Scientist: The target is the PqqD family peptide modification chaperone from Shimazuella, possibly one domain of it: MSYQLHPEVKWSEVQGDHSLLDKRTGEYFGLNRTGGIVFTSLLTSKSDPEALDLVAKALHAPMEAVESMFHSFRDELLEKEILIQPKIRE

The starting nanobody, numbered sequentially along its chain, is: QVQLVESGGGLVQAGGSLRLSCAASRRSISFYNMAWFRQAPGKEREFVAKISADGGSTTYGDSVKGRFTISRDNAEYLVYLQMDSLKPEDTAVYYCAARHPFLVGPRSDYFDYWGQGTQVTVSS

Structure prediction before any mutation:
Amino acid sequence: MSYQLHPEVKWSEVQGDHSLLDKRTGEYFGLNRTGGIVFTSLLTSKSDPEALDLVAKALHAPMEAVESMFHSFRDELLEKEILIQPKIRE
Amino acid sequence: QVQLVESGGGLVQAGGSLRLSCAASRRSISFYNMAWFRQAPGKEREFVAKISADGGSTTYGDSVKGRFTISRDNAEYLVYLQMDSLKPEDTAVYYCAARHPFLVGPRSDYFDYWGQGTQVTVSS
């Protein structure tokens, strides 16, 4: 199941620079290049394996070399509730 | 979730040493930039030291350079602050902090996760 941007988070991209505003807290921050790749891959993919493959391809690296950092940042995005997963029920 | 707990604070005479520890409770902190800050009563919080996620880059505040050493043990999810040649001016509550390296701004010393702090008191 894909991830979604939390409704209260505003995302903007200008020339590859990603900025996020969390309206719940007033926090405003950017993503570095690798963070932007992981973030966009999670939002555009149907599953974690698909997102991981996109990240590996974008970084020109084998999947094994990027897997741990991919999971680390995915977990951070979920911890801050920047990304959410819709529950699959009923 | 990232939860941080400091330990190792206490009372020590000037010229003495202490080692502070910061433990992460549930997630691998090995992918996070980590830092120590301190705050004395009536003063603003002061940057003490930071260490990159891979341990390859360390930075120190001017007031502690040469006396304090930050290190990390990612296998045990621990970060340390070795404090040598302690002075009464080092008396403060010391805080461990963390930030994921892919998040940028608003400042270079901005951190998302903070411990509750541990008191260090240096008597003259």

Colleague: All structures and outcomes here are computed predictions from a model, not measurements.

Scientist: What does R27E+F102E do to the nanobody?

Colleague: It scores far below the starting design, our reference, and has no reliable pose. Binder R27 has no steady contact to lose, but F102 in CDR3 lies against target N32, T34, G35, M69 and F73. A carboxylate probably suits that partly hydrophobic patch poorly.

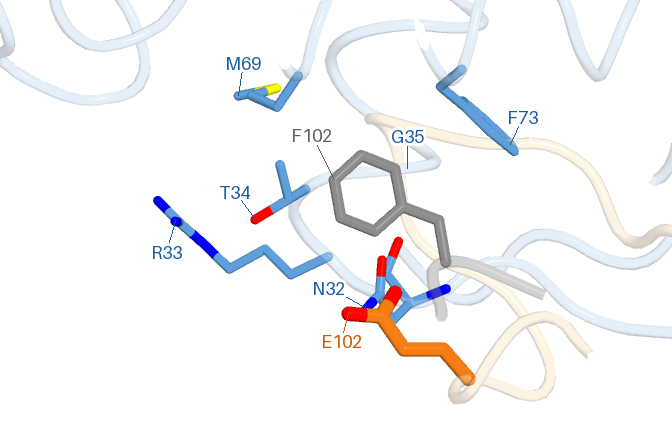
F102E overlaid on the earlier pose near target N32, M69 and F73, with the old side chain gray, the new one orange and target residues blue. Throughout, dashed lines are the polar contacts of just the one model drawn; the text follows the consensus of the predictions, so the two can differ.

Scientist: And V104P+Y113F?

Colleague: The calculation strongly disfavors it and cannot place it with confidence. Binder V104 shares a backbone hydrogen bond with target G30, and Y113 hydrogen-bonds to target E76. Proline lacks a backbone NH and phenylalanine a hydroxyl, so either bond could be at stake.

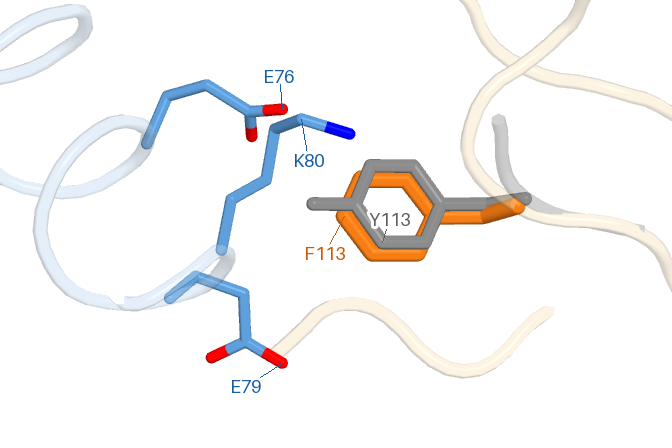
Y113F overlaid on the earlier pose beside target E76, E79 and K80.

Scientist: How does F31W+G105R fare?

Colleague: It is expected to enhance affinity and becomes the reference. In CDR1, W31 keeps the phenylalanine's contacts with target S68 and S72, reaches M69 and hydrogen-bonds to S68. Where glycine only grazed target F29, R105 rests against it and forms a salt bridge with target E27, despite nearby K80. Either could help, although binder P101 loses its backbone bond to target N32.

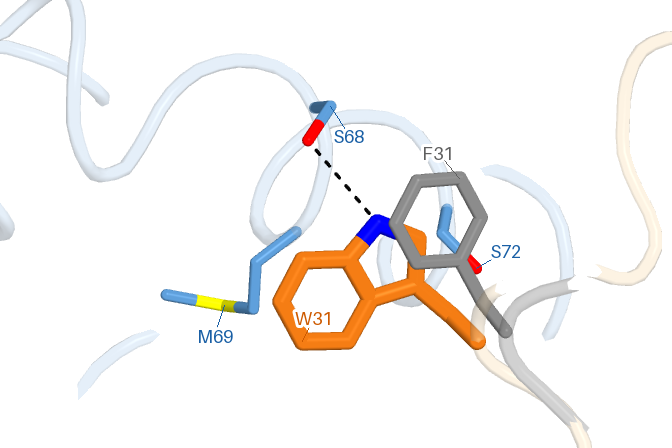
F31W with target S68, M69 and S72.

Scientist: What about P101E+V104L?

Colleague: This variant scores above the reference and takes its place. E101 restores the backbone bond to target N32. L104 retains the bond to target G30, and its longer side chain adds L31 to the packing on G30 and N32. Both plausibly improve the fit along this strand and loop, though binder Y113 loses contact with target E79.

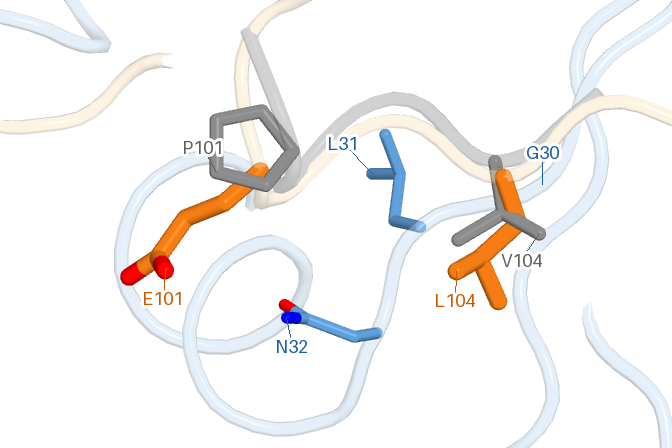
V104L and P101E along target G30, L31 and N32.

Scientist: Where does F102R+Y113H land?

Colleague: Far below the reference, with no dependable pose. Arginine would bring charge to the patch around target M69 and F73, while the shorter histidine may not reach target E76 as tyrosine does.

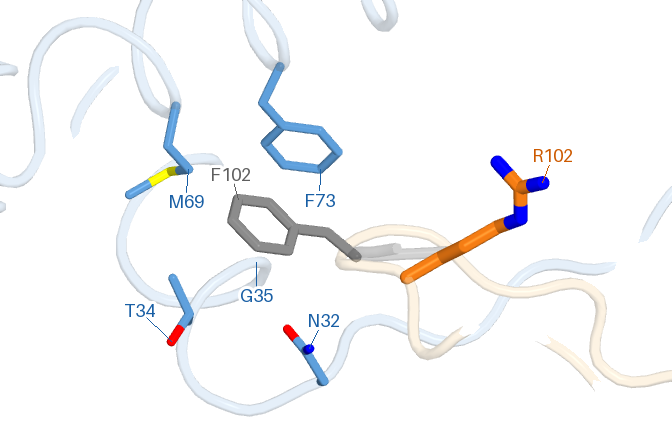
F102R near target N32, T34, G35, M69 and F73.

Scientist: What happens with E101R+D112S?

Colleague: It is predicted to bind more weakly. R101 loses the backbone bond to target N32 and hardly meets that residue. S112 trades the aspartate's salt bridge with target K80 for a hydrogen bond. Removing a negative charge near target E76 apparently does not make up for these losses.

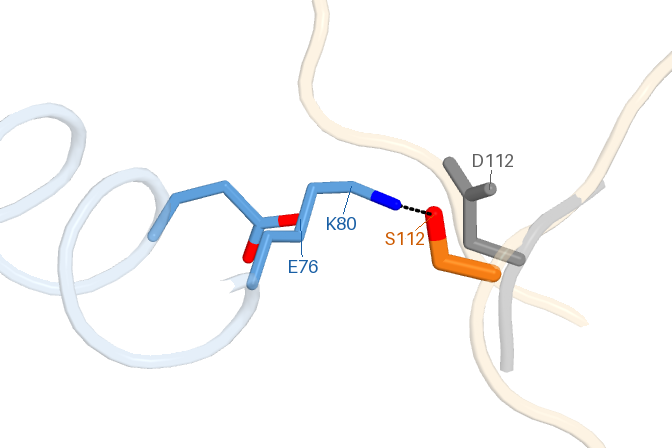
D112S beside target E76 and K80.

Scientist: And F102L+Y113L?

Colleague: The pair is expected to reduce affinity. L102 keeps the backbone bond to target N32 and still touches T34, G35, M69 and F73, but no longer packs against N32. L113 gives up target E76 altogether. Binder V2 and R27 gain bonds to target E79, seemingly too little compensation.

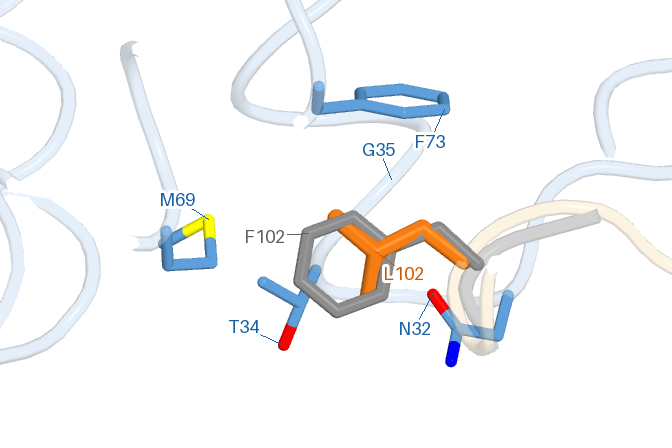
F102L among target N32, T34, G35, M69 and F73.

Scientist: How about L104W+D112E?

Colleague: The calculation disfavors it. W104 holds the backbone bond to target G30 but stops packing on N32. E112 still pairs with target K80, with its like-charged neighbor now E27 instead of E76. Binder L103 loses target F29 and Y110 loses its bond to target E27, while R105 and P106 gain some packing. The larger side chains may shift the loop.

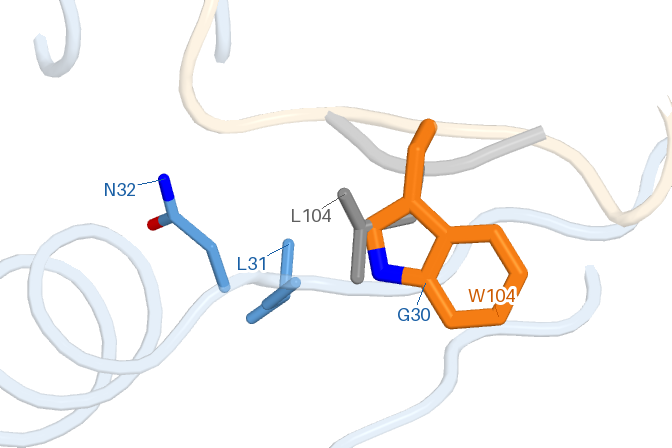
L104W against target G30, L31 and N32.

Scientist: What comes of L103I+Y113N?

Colleague: It is predicted to bind much more weakly. Binder L103 nestles among target F29, F73, E76 and K80, whereas I103 here only brushes G30 and E76. N113 loses the tyrosine's hold on E76, and binder Q1 and R27 lose contacts on the same target helix. Either replacement could be behind this loosening.

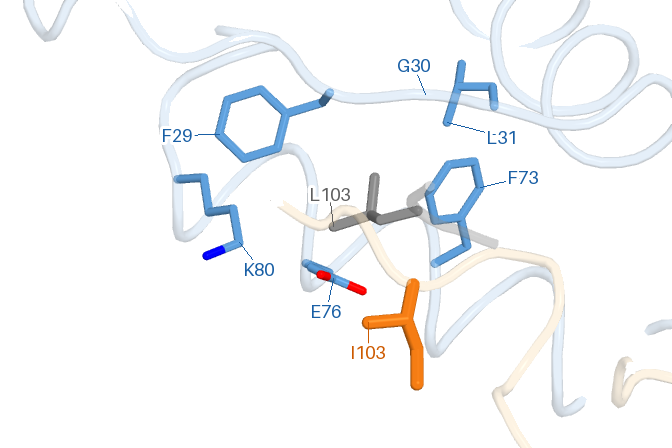
L103I near target F29, G30, F73, E76 and K80.

Scientist: And W31K+Y113L?

Colleague: That scores far below the reference, and its placement is uncertain. Lysine cannot offer the broad ring that W31 lays on target S68, M69 and S72, and leucine's side chain cannot hydrogen-bond to target E76. Both losses may matter.

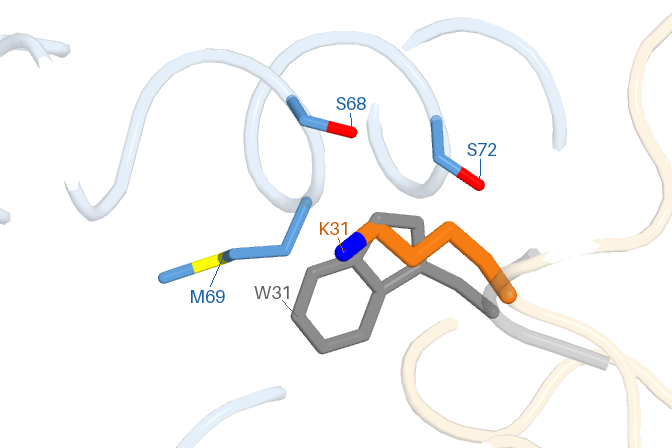
W31K overlaid on the earlier pose by target S68, M69 and S72.

Scientist: What does L103I+Y110D give?

Colleague: It is favored by the calculation and becomes the reference. This time I103 keeps the leucine's contacts with target F29, F73, E76 and K80. D110 drops the tyrosine's hydrogen bond to target E27 and makes no lasting contact, so the contacts don't explain the gain. Isoleucine can evidently fit, which casts suspicion on Y113N in the earlier pairing.

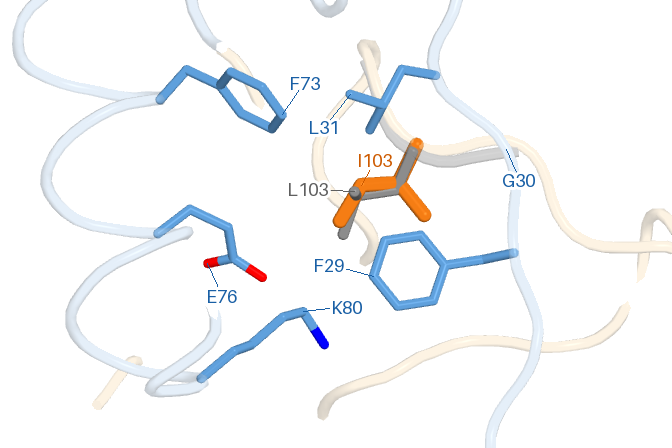
L103I among target F29, F73, E76 and K80.

Scientist: How does F102Y+Y113R compare?

Colleague: It is expected to reduce affinity sharply, and no trustworthy pose emerges. Tyrosine adds a hydroxyl that may not fit near target M69 and F73. Arginine could in principle pair with target E76, but lacks the ring that Y113 rests there.

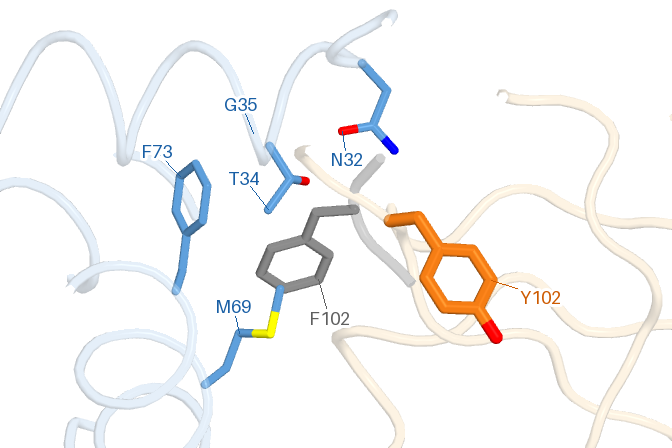
F102Y near target N32, T34, G35, M69 and F73.

Scientist: What about H100D+Y113M?

Colleague: The calculation heavily disfavors it, leaving the pose unresolved. Binder H100 hydrogen-bonds to target S72 and leans on F73 and E76. Aspartate would put a negative charge next to E76, likely repelling it, just as methionine removes the tyrosine's bond to that residue.

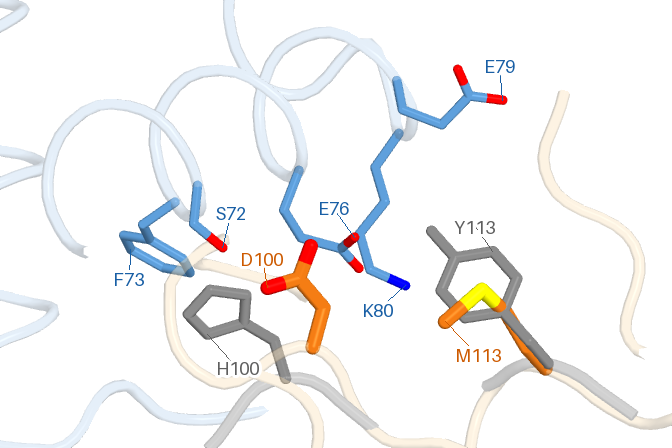
H100D and Y113M overlaid on the earlier pose near target S72, F73 and E76.

Scientist: And R27W+Y113N?

Colleague: Predicted binding is much weaker. In the present reference, binder R27 forms a salt bridge with target E76 and lies along D75 and E79, an acidic stretch that suits arginine. W27 makes no stable contact, and N113 only skims target E76 and K80. E76 thus loses two partners, a likely cause.

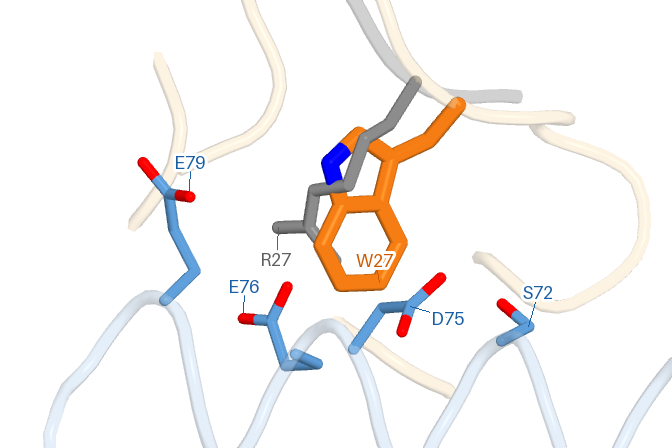
R27W near target S72, D75, E76 and E79.

Scientist: How does R105E+Y113F do?

Colleague: It scores well below the reference. Reversing the charge at binder position 105 removes the salt bridge to target E27 and leaves only glancing contact with Y28 and F29. F113 still packs on target E76 but cannot hydrogen-bond to it. The two lost polar links probably share the cost.

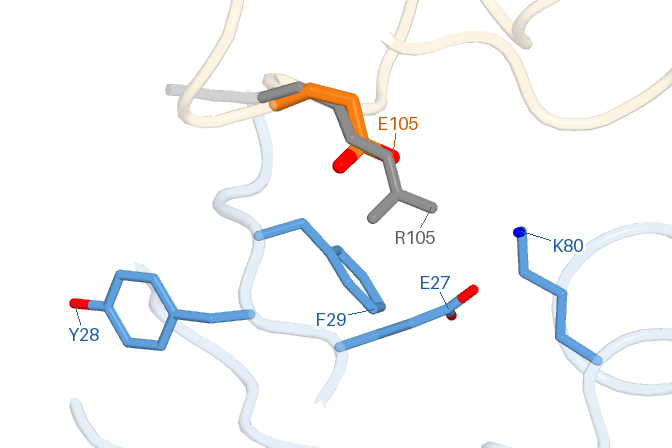
R105E near target E27, Y28, F29 and K80.

Scientist: What of W31F+F102G?

Colleague: A large drop in affinity is expected, with no convincing pose. Position 31 reverts to the starting residue, which cannot hydrogen-bond to target S68. Glycine removes the whole ring covering target T34, G35, M69 and F73, presumably the greater loss, since the starting design docks with F31.

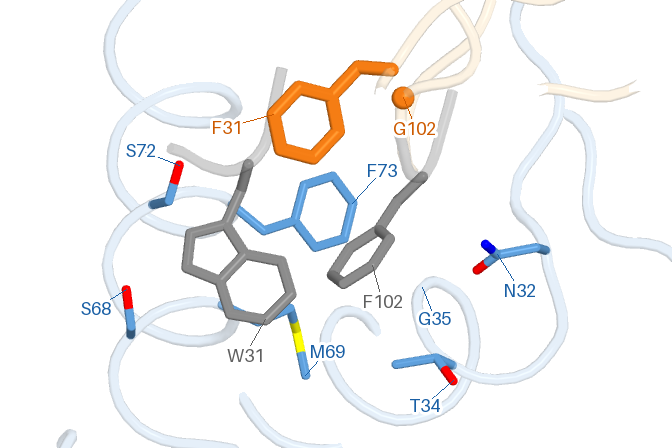
F102G and W31F near target N32, G35, S68, M69, S72 and F73.

Scientist: And H100L+L104T?

Colleague: It is strongly disfavored by the calculation. L100 still touches target F73 and E76 but loses the hydrogen bond to S72. T104 keeps the backbone bond to target G30 and adds another bond there, yet gives up L31. Binder I103 also slips off target K80. Neither the extra hydrogen bond nor a new salt bridge from binder R27 to target E79 seems to compensate.

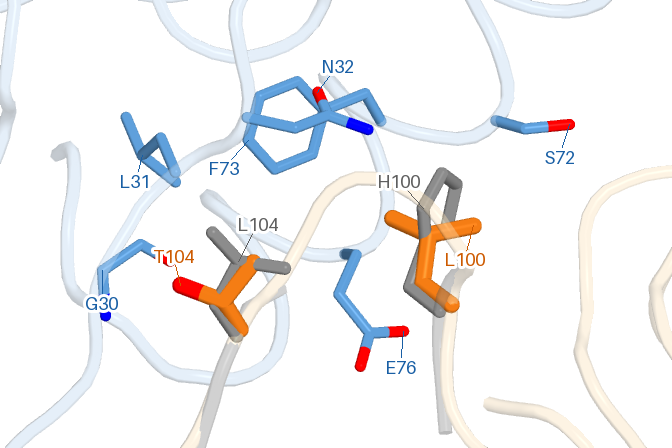
L104T and H100L with target G30, L31, N32, S72, F73 and E76.

Scientist: Where does F102G+I103F fall?

Colleague: Far below the reference, without a credible pose. A ring at binder position 103 apparently cannot stand in for the one removed at 102, and it may also crowd the space that isoleucine fills between target F29 and F73.

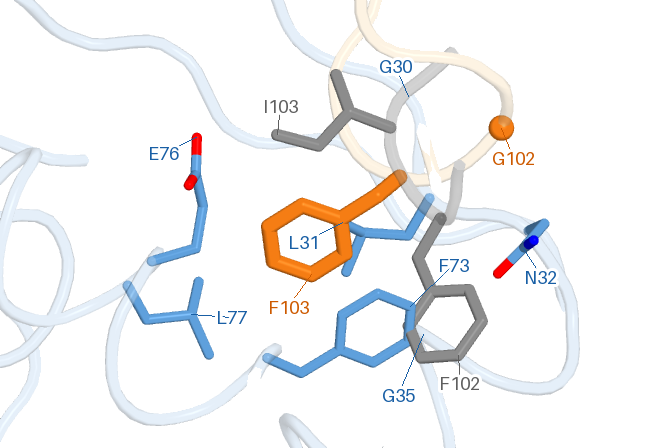
I103F and F102G near target G30, N32, G35, F73 and E76.

Scientist: What does I103E+Y113F do?

Colleague: It is predicted to bind far more weakly, and the model cannot settle on a pose. Glutamate would sit by the rings of target F29 and F73 and close to acidic E76, probably a poor setting even with K80 nearby. F113 again lacks the hydroxyl that bonds to E76.

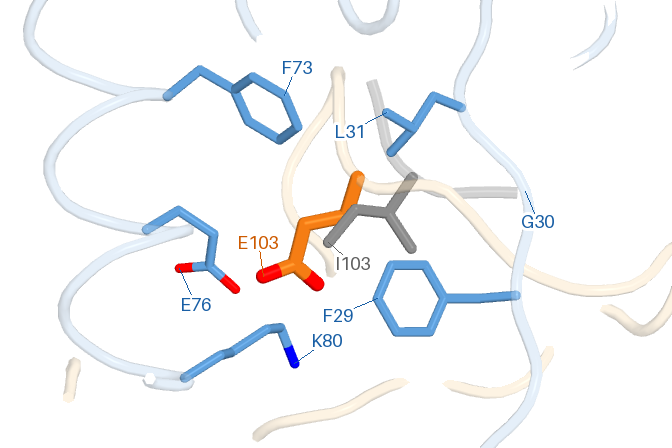
I103E overlaid on the earlier pose among target F29, F73, E76 and K80.

Scientist: Which design comes out best overall?

Colleague: The one carrying F31W+P101E+L103I+V104L+G105R+Y110D. It scores far above the start and has a confidently predicted interface. Its sequence is: QVQLVESGGGLVQAGGSLRLSCAASRRSISWYNMAWFRQAPGKEREFVAKISADGGSTTYGDSVKGRFTISRDNAEYLVYLQMDSLKPEDTAVYYCAARHEFILRPRSDDFDYWGQGTQVTVSS

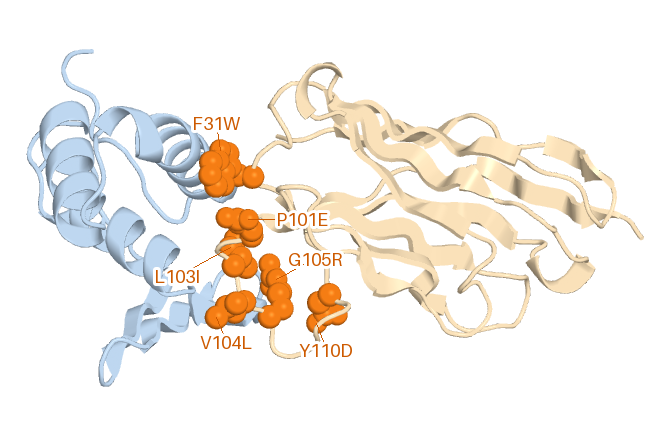
The whole final complex, with the target pale blue, the binder pale orange and side chains that differ from the start as orange spheres.

Scientist: So what does this target want from a binder?

Colleague: The predictions favor a hydrophobic CDR3 center: F102 on target M69 and F73, an aliphatic residue at 103 between target F29 and F73, and leucine at 104. Backbone hydrogen bonds from binder positions 101, 102 and 104 hold this stretch to target N32 and G30.

On the target's helix, they favor binder W31 at S68 and M69, H100 bonding to S72, and R27, Y32 and Y113 engaging E76. At the edges, binder R105 pairs with target E27 and D112 with target K80, while Y110's hydrogen bond appears dispensable.

They argue against charge at binder positions 102 and 103, acids at 100 and 105, and proline, threonine or tryptophan at 104. Every variant that replaces F102 or Y113 scores lower, so both look worth keeping, although the replacements always come in pairs and each position's share remains an inference.